The target is a BrnT family toxin.

Target sequence: MIVFDPDKDAANIAKHGVSLSRAGDMQMDEALIEVDDRFDYGEPRWIAYGELDERLHVLAFTLRGGSVRAISLRKANDREQRYVEDQRRVGSADRALSRRR

Starting nanobody, numbered sequentially along the chain: DVQLVESGGGLVQAGGSLRLSCAASGFTVGNYIMYWGRQAPGKGREWVSGISPGIGKIAYASSVKGRFTISRDNAKNTLYLQMNNLKPEDTALYYCARVDLRLLRLDYWGQGTQVTVSS

This is the structural model for those sequences.
């Protein structure tokens, strides 16, 4: 079950037009997952680049007390789309080689 | 069946080192976000370190950065936590966990291994 702060959800809807509740609908099987370690947040932040409604989105989340907590969700911009496409190409080739697919 | 079994805990003096292991079965550790957490007596669960799938991006809690090192051995399907320069406040039950990316939640965790750091 995805967890989020109602105030952050309201802010995310106002800013990005997407409820944080939609994080549970993201296509995670194909998502690119990265850790955001640019700042000392006191807790880890992960970034998931995944499809939602056939459009690449960017989900920021953290792990707390056995739960995943969504922080923000928005559509990916053009640079992020290109970045993810490049990373998926490399990652898919690596997975295929490992599994002999 | 998914199973996670932690080992390597014990009693150690401040400044010492321990290496924890998390042996996994029923899934491939390299395909999931894997996570070390800890719980001190009377406290809530605290995040310690995580490693992402694939090439393995790594993050640490600020309280352990520079002292702890997470690693993964895909051939042995095992997650490790090397703990150096241990402090009494590191005393806790340490557990590993798997994140279910579809549901964005921790879906399996081990029973834990106790680490006790004496002054």
């Amino acid at each position: 079950m995805i967890v989020f702060d109602p105030d952050k959800d309201a802010a995310n809807i106002a800013k990005h037009g997407v409820s944080l509740s939609r994080a549970g609908d993201m296509q995670m099987d194909e998502a690119l997952i990265e850790v955001d370690d640019r700042f000392d947040y006191g807790e880890p932040r992960w970034i998931a680049y995944g499809e939602l409604d056939e459009r690449l989105h960017v989900l920021a989340f953290t792990l707390r007390g056995g739960s995943v907590r969504a922080i923000s969700l928005r559509k990916a911009n053009d640079r992020e789309q290109r970045y993810v496409e490049d990373q998926r190409r490399v990652g898919s080739a690596d997975r295929a080689l490992s599994r002999r697919r | 069946d998914v199973q996670l079994v932690e080992s390597g805990g014990g009693l150690v003096q401040a400044g010492g080192s321990l290496r924890l292991s998390c042996a996994a079965s029923g899934f491939t550790v390299g395909n999931y976000i894997m996570y070390w957490g800890r719980q001190a007596p009377g406290k809530g669960r605290e995040w310690v370190s995580g490693i992402s799938p694939g090439i393995g991006k790594i993050a640490y809690a600020s309280s352990v950065k520079g002292r702890f090192t997470i690693s993964r051995d895909n051939a042995k399907n095992t997650l490790y936590l090397q703990m150096n320069n241990l402090k009494p406040e590191d005393t806790a039950l340490y557990y590993c966990a798997r994140v279910d990316l579809r549901l964005l939640r921790l879906d399996y965790w081990g029973q834990g291994t106790q680490v006790t750091v004496s002054s």

All structures and binding effects described here are computed predictions rather than measurements.

The first candidate carries Lys57Tyr in CDR2, where the lysine rests against the target's Val35. The substitution is predicted to be harmless but no improvement, so the starting design remains the parent sequence. Tyrosine keeps the Val35 contact and also reaches the target's Glu34, but covering more of this strand apparently brings no net benefit.

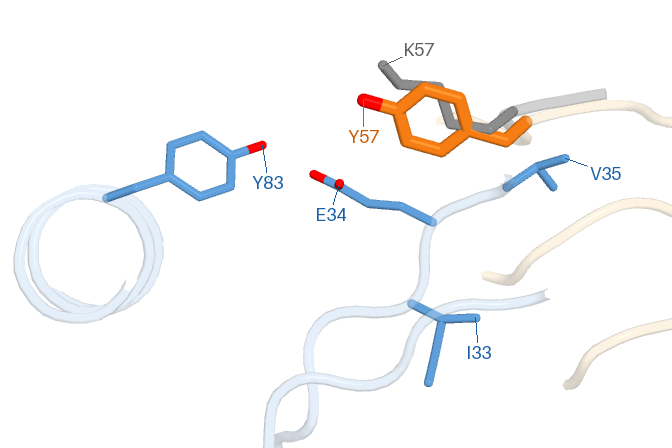
Lys57Tyr, with the old side chain in gray, the new one in orange, and target residues Ile33, Glu34, Val35 and Tyr83 in blue. Throughout, dashed lines are the polar contacts of just the one model drawn; the text counts only contacts that most of the models share.

Leu101Asn changes a CDR3 leucine that lies against the target's Met28 and Ile33. Predicted affinity decreases, and the leucine stays. The asparagine variant cannot be placed on the target with confidence, so its contacts are unknown. A polar amide is probably a poor partner for these hydrophobic side chains.

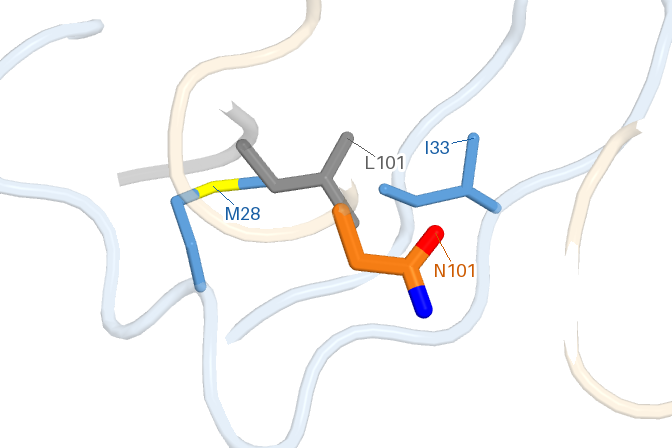
Leu101Asn beside the target's Met28 and Ile33.

Further along CDR3, Leu104Phe replaces a leucine nestled among the target's Ile2, Ala23, Met28, Phe61 and Val68. This is expected to enhance affinity, and Phe104 enters the parent sequence. The ring trades the Phe61 contact for one with the target's Gly24, and its backbone hydrogen bonds to that of Val68. The binder's Leu106 gains a backbone hydrogen bond to target Gly66, while its Leu101 and Ala59 reach target Phe61 and Trp46, respectively. The larger side chain seems to fill this hydrophobic pocket better.

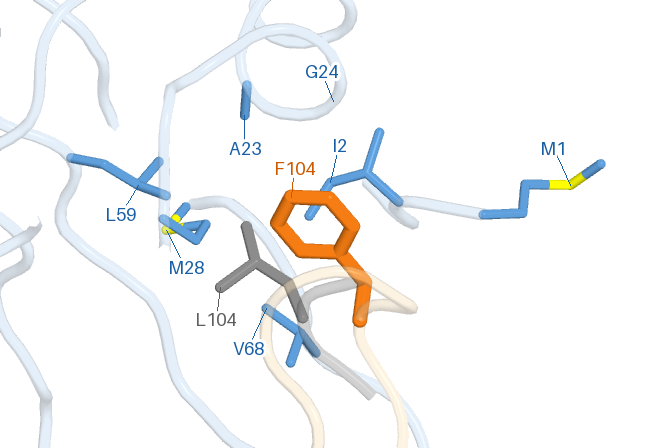
Leu104Phe among the target's Ile2, Ala23, Gly24, Met28, Leu59 and Val68.

Leu106Ile alters the CDR3 residue that both touches the target's Gly66 and hydrogen bonds to it. Predicted affinity is about the same, and the parent sequence keeps leucine. Isoleucine preserves both interactions, although the binder's Ala59 loses touch with target Pro44 and Trp46. A bond between backbones can plausibly tolerate either isomer.

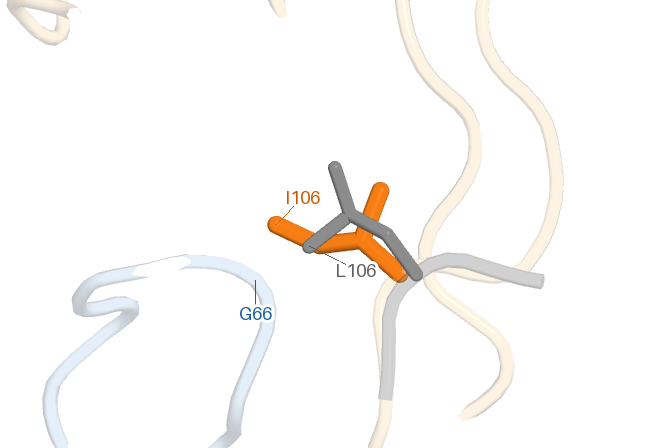
Leu106Ile next to the target's Gly66.

In CDR1, Ile33Val shortens a side chain that contacts Trp46, Phe61 and the target's own Ile33. The result is a large predicted loss, and the substitution is dropped. Valine still meets target Ile33 and Trp46 but no longer reaches Phe61. The binder's Ser52 also shifts from target Ile33 toward Glu34 and Val35, and its Ala59 leaves target Pro44 and Trp46. Reach into the aromatic patch appears to matter, even by a single carbon.

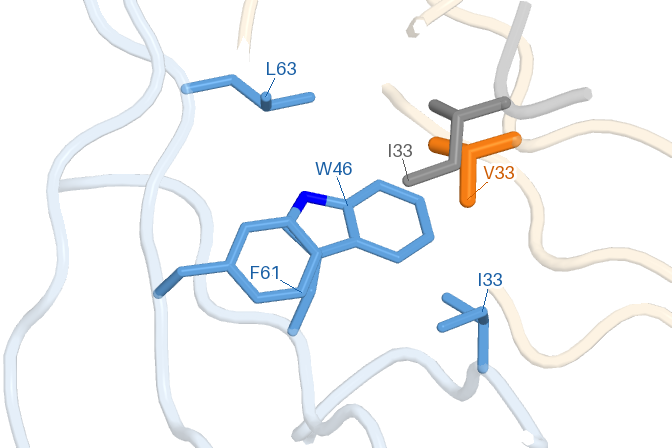
The binder's Ile33Val facing the target's Ile33, Trp46, Phe61 and Leu63.

Val99Met lengthens a CDR3 residue whose partner is the target's Leu63. This candidate is far inferior by the score, so valine is retained. Methionine touches target Trp46 and Val68 as well as Leu63, but the binder's Ser52 loses target Ile33, and its Ala59 loses target Pro44 and Trp46. The extra bulk may push the neighboring surfaces out of register.

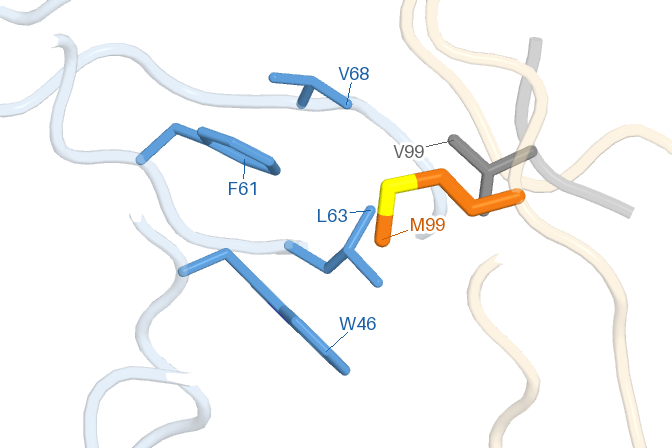
Val99Met with the target's Trp46, Phe61, Leu63 and Val68.

Lys57Ile replaces a lysine that, in the current parent sequence, lies along the target's Glu34 and Val35 and forms a salt bridge with Glu34. The substitution is predicted to be harmful and is not kept. Isoleucine touches only Val35, and the binder's Ala59 slips off target Trp46. Losing the charge pair is the likely cost. The neutral tyrosine result came in a background that lacked this bridge.

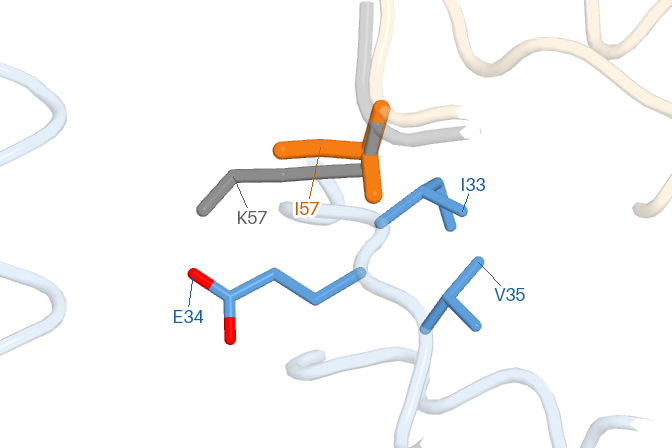
Lys57Ile alongside the target's Ile33, Glu34 and Val35.

Also in CDR2, Ile55Arg changes a residue with no consistent target contact. Predicted affinity increases, and Arg55 joins Phe104 in the parent sequence. Arginine hydrogen bonds to Gln87 on a target helix, while contacts lapse between the two Ile33 residues and between binder Ala59 and target Pro44. A long polar side chain can presumably use a partner that isoleucine could neither reach nor bond with.

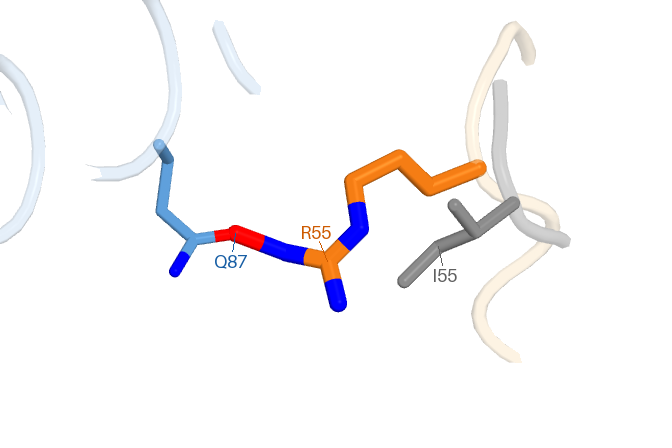
Ile55Arg and the target's Gln87.

Phe104Leu puts leucine back where the ring contacts the target's Ile2, Ala23, Gly24, Met28 and Val68. It is expected to reduce affinity, so phenylalanine stays. Leucine retains only Ile2 and Val68, and the backbone hydrogen bond to Val68 disappears. This supports the idea that the pocket prefers the larger ring.

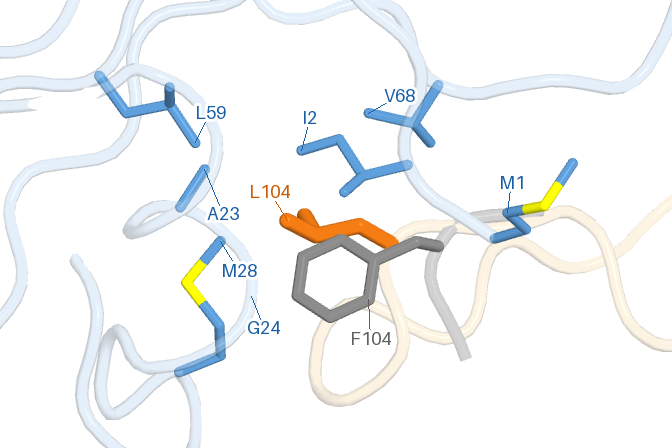
Phe104Leu surrounded by the target's Ile2, Ala23, Gly24, Met28, Leu59 and Val68.

Ile58Lys places a charge at a CDR2 position that only grazes the target's Val35. The predicted effect is neutral, and the parent sequence is unchanged. Lysine is just as marginal a neighbor of Val35, although the two Ile33 residues meet again and binder Arg55 leans on target Gln87. Position 58 probably lies too far toward the edge for this exchange to matter.

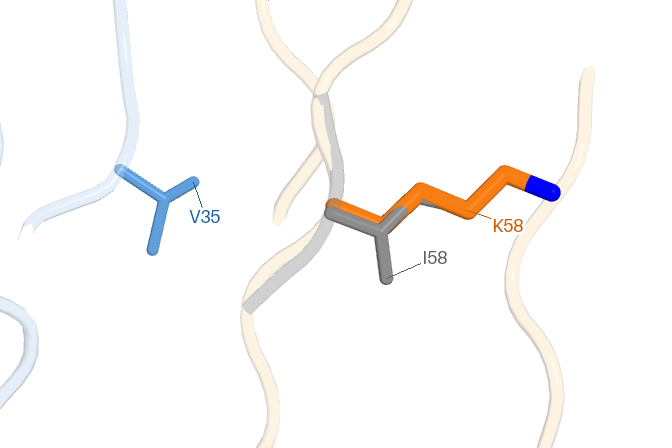
Ile58Lys near the target's Val35.

Leu101Gly removes the CDR3 side chain that now spans the target's Met28, Ile33 and Phe61. Predicted affinity decreases sharply, and leucine is kept. As with asparagine, no reliable binding arrangement emerges. Glycine may also loosen the loop, but the simplest reading of both results is that this position needs hydrophobic bulk.

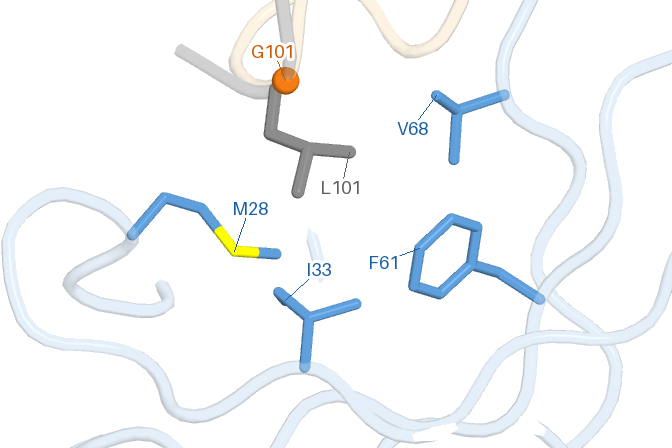
Leu101Gly laid onto the parent sequence's pose, with the target's Met28, Ile33, Phe61 and Val68.

Ser52Met enlarges a small CDR2 residue sitting against the target's Ile33. It is predicted to be very harmful and is left out. Methionine extends to target Val35 and Trp46 while keeping that contact. However, the binder's Ile33, Pro53 and Ala59 lose the target's Phe61, Ile33 and Trp46, respectively. As at position 99, a bigger residue seems to win contacts at its neighbors' expense.

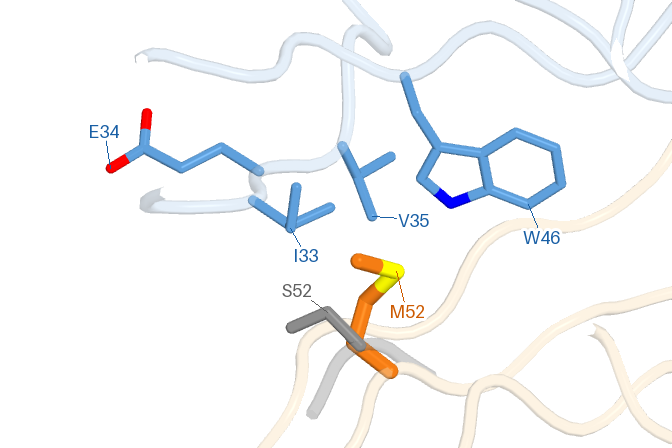
Ser52Met against the target's Ile33, Glu34, Val35 and Trp46.

Arg55Asn exchanges the arginine that hydrogen bonds to the target's Gln87 for a short, neutral amide. A large predicted loss follows, and arginine remains. Asparagine hydrogen bonds to both target Glu34 and Gln87, so its own bonds do not explain the result. Binder Ser52 and Ala59 lose target Ile33 and Trp46, suggesting that the loop moves to accommodate the shorter residue. Removing a positive charge near Glu34 may also contribute.

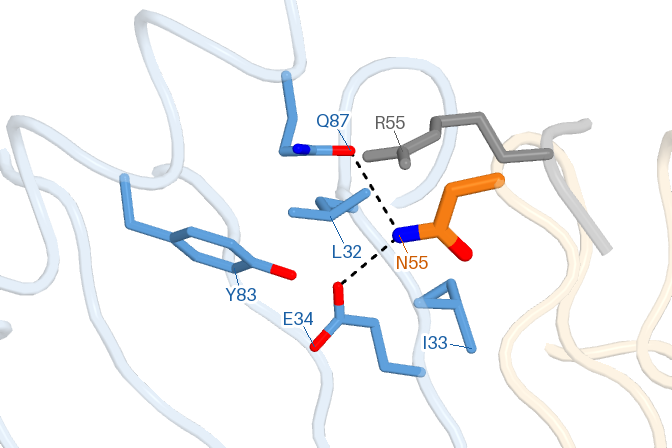
Arg55Asn with the target's Leu32, Ile33, Glu34, Tyr83 and Gln87.

Ile33Leu moves the branch point of the CDR1 side chain that currently touches the target's Trp46 and Phe61. This candidate is far superior by the score and becomes the parent sequence. Leucine has the same partners, but the nanobody shifts on the target. Binder Tyr35 picks up target Pro44, while the framework's Trp47 leaves Pro44 for target Leu63 and hydrogen bonds to the backbone of target Gly65. The backbone hydrogen bonds made by binder Phe104 and Leu106 are lost. Leucine carries its bulk farther from the main chain than isoleucine or valine, which may let the whole surface seat better.

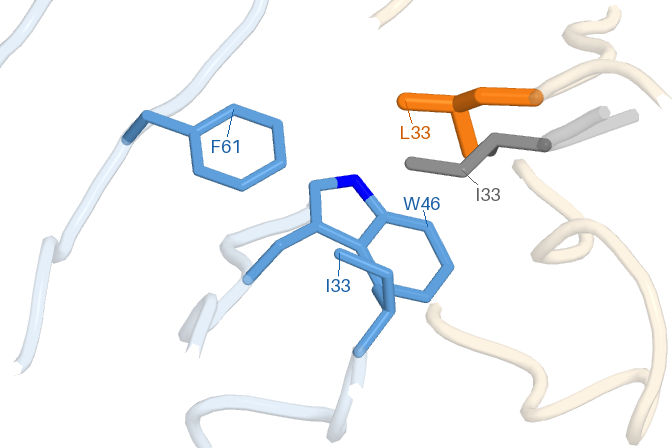
The binder's Ile33Leu opposite the target's Ile33, Trp46 and Phe61.

Phe104Met replaces the ring, which in the shifted pose contacts the target's Ile2, Gly24, Met28, Leu59 and Val68. The substitution is expected to reduce affinity greatly and is discarded. Methionine holds only Ile2 and Val68. Binder Tyr35 loses target Pro44 and a hydrogen bond to target Trp46, and binder Trp47 loses its bond to target Gly65. A flexible hydrophobic chain apparently cannot stand in for a broad, rigid ring.

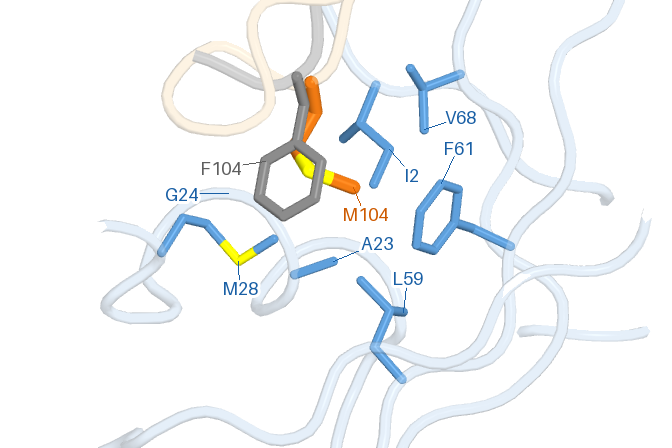
Phe104Met amid the target's Ile2, Gly24, Met28, Leu59, Phe61 and Val68.

Lys57Val puts a short, branched residue where lysine rests on the target's Glu34 and pairs with its charge. Predicted affinity decreases steeply, so lysine stays. Valine touches target Glu34 and Val35 but cannot form the salt bridge. Binder Tyr35 also loses target Pro44 and Trp46, and binder Trp47 moves from target Leu63 back to Glu43 and Pro44. The penalty probably combines the missing charge with a partial undoing of the new seating.

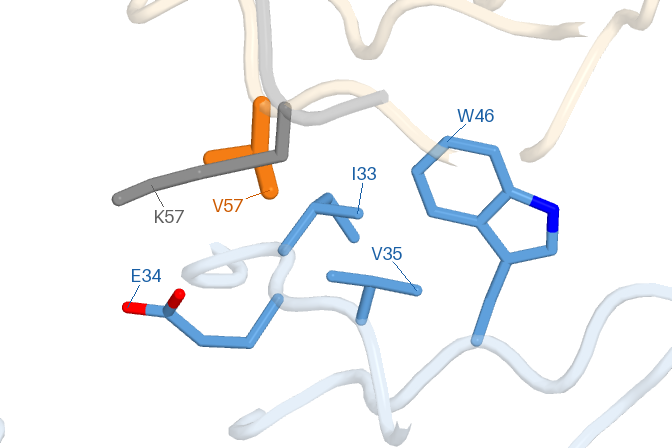
Lys57Val beside the target's Ile33, Glu34, Val35 and Trp46.

Lys57Met swaps the same lysine, salt bridged to the target's Glu34, for an uncharged chain of similar shape. This is a predicted loss, and the parent sequence stands. Methionine still lies against Glu34, and the salt bridge is the only interaction lost, which points to the charge itself as useful.

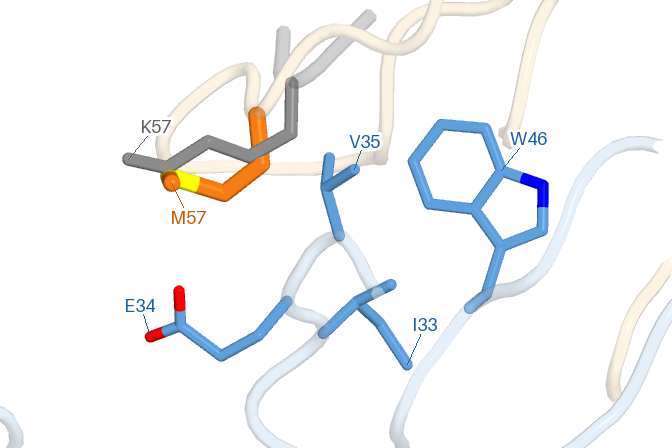
Lys57Met near the target's Ile33, Glu34, Val35 and Trp46.

Phe104Leu now comes in the Leu33 background, with the ring set among the target's Ile2, Gly24, Met28, Leu59 and Val68. It is predicted to be strongly harmful, and phenylalanine is retained. Leucine touches target Ile2, Ala23, Met28 and Val68 but misses Gly24 and Leu59. Since this parent sequence already lacks the backbone bond to Val68, the ring's advantage likely comes from filling the pocket.

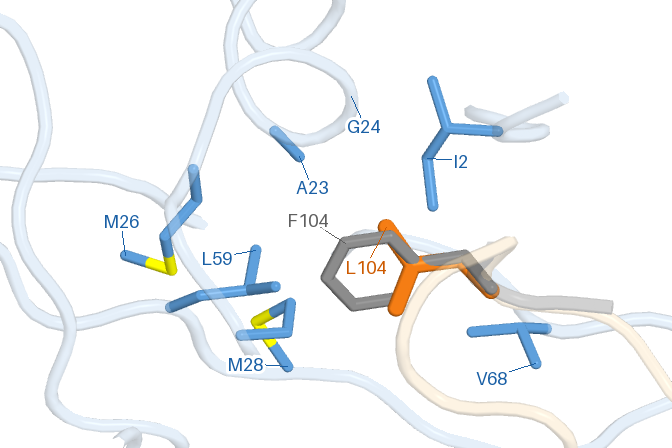
Phe104Leu with the target's Ile2, Ala23, Gly24, Met28, Leu59 and Val68.

The best design overall combines Ile33Leu, Ile55Arg and Leu104Phe. It shows a large predicted gain over the starting nanobody, and its interface is modelled with confidence.

Final sequence: DVQLVESGGGLVQAGGSLRLSCAASGFTVGNYLMYWGRQAPGKGREWVSGISPGRGKIAYASSVKGRFTISRDNAKNTLYLQMNNLKPEDTALYYCARVDLRLFRLDYWGQGTQVTVSS

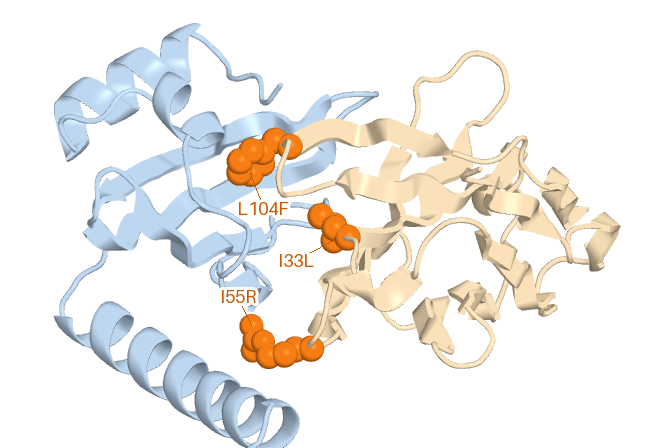
The final complex, with the target in pale blue, the binder in pale orange, and the side chains from Ile33Leu, Ile55Arg and Leu104Phe as orange spheres.

Against this target, the predictions favor a closely fitted hydrophobic center. Binder position 104 does best with phenylalanine, in the pocket formed by the target's Ile2, Gly24, Met28, Leu59 and Val68. Position 101 favors a hydrophobic side chain such as leucine across target Met28, Ile33 and Phe61. At position 33, shape matters as well as size, with leucine preferred against target Trp46 and Phe61. The binder's Tyr35 and Trp47 add packing on target Leu63 and nearby hydrogen bonds, though neither is varied here.

Around that center, the predictions favor long, positively charged side chains at binder positions 55 and 57. Both form salt bridges with the target's Glu34 in the final model, where Arg55 also touches target Leu32 and hydrogen bonds to the backbone of target Ile33. The binder's Arg102 pairs with target Asp29, although its contribution is untested.

The substitutions to avoid, by these predictions, are those that shrink binder residues 33, 101 or 104, make 101 polar, remove the charges facing target Glu34, or crowd the compact Ser52 and Val99 sites with a residue as long as methionine. Positions 58 and 106 tolerate the substitutions tried, with no predicted gain.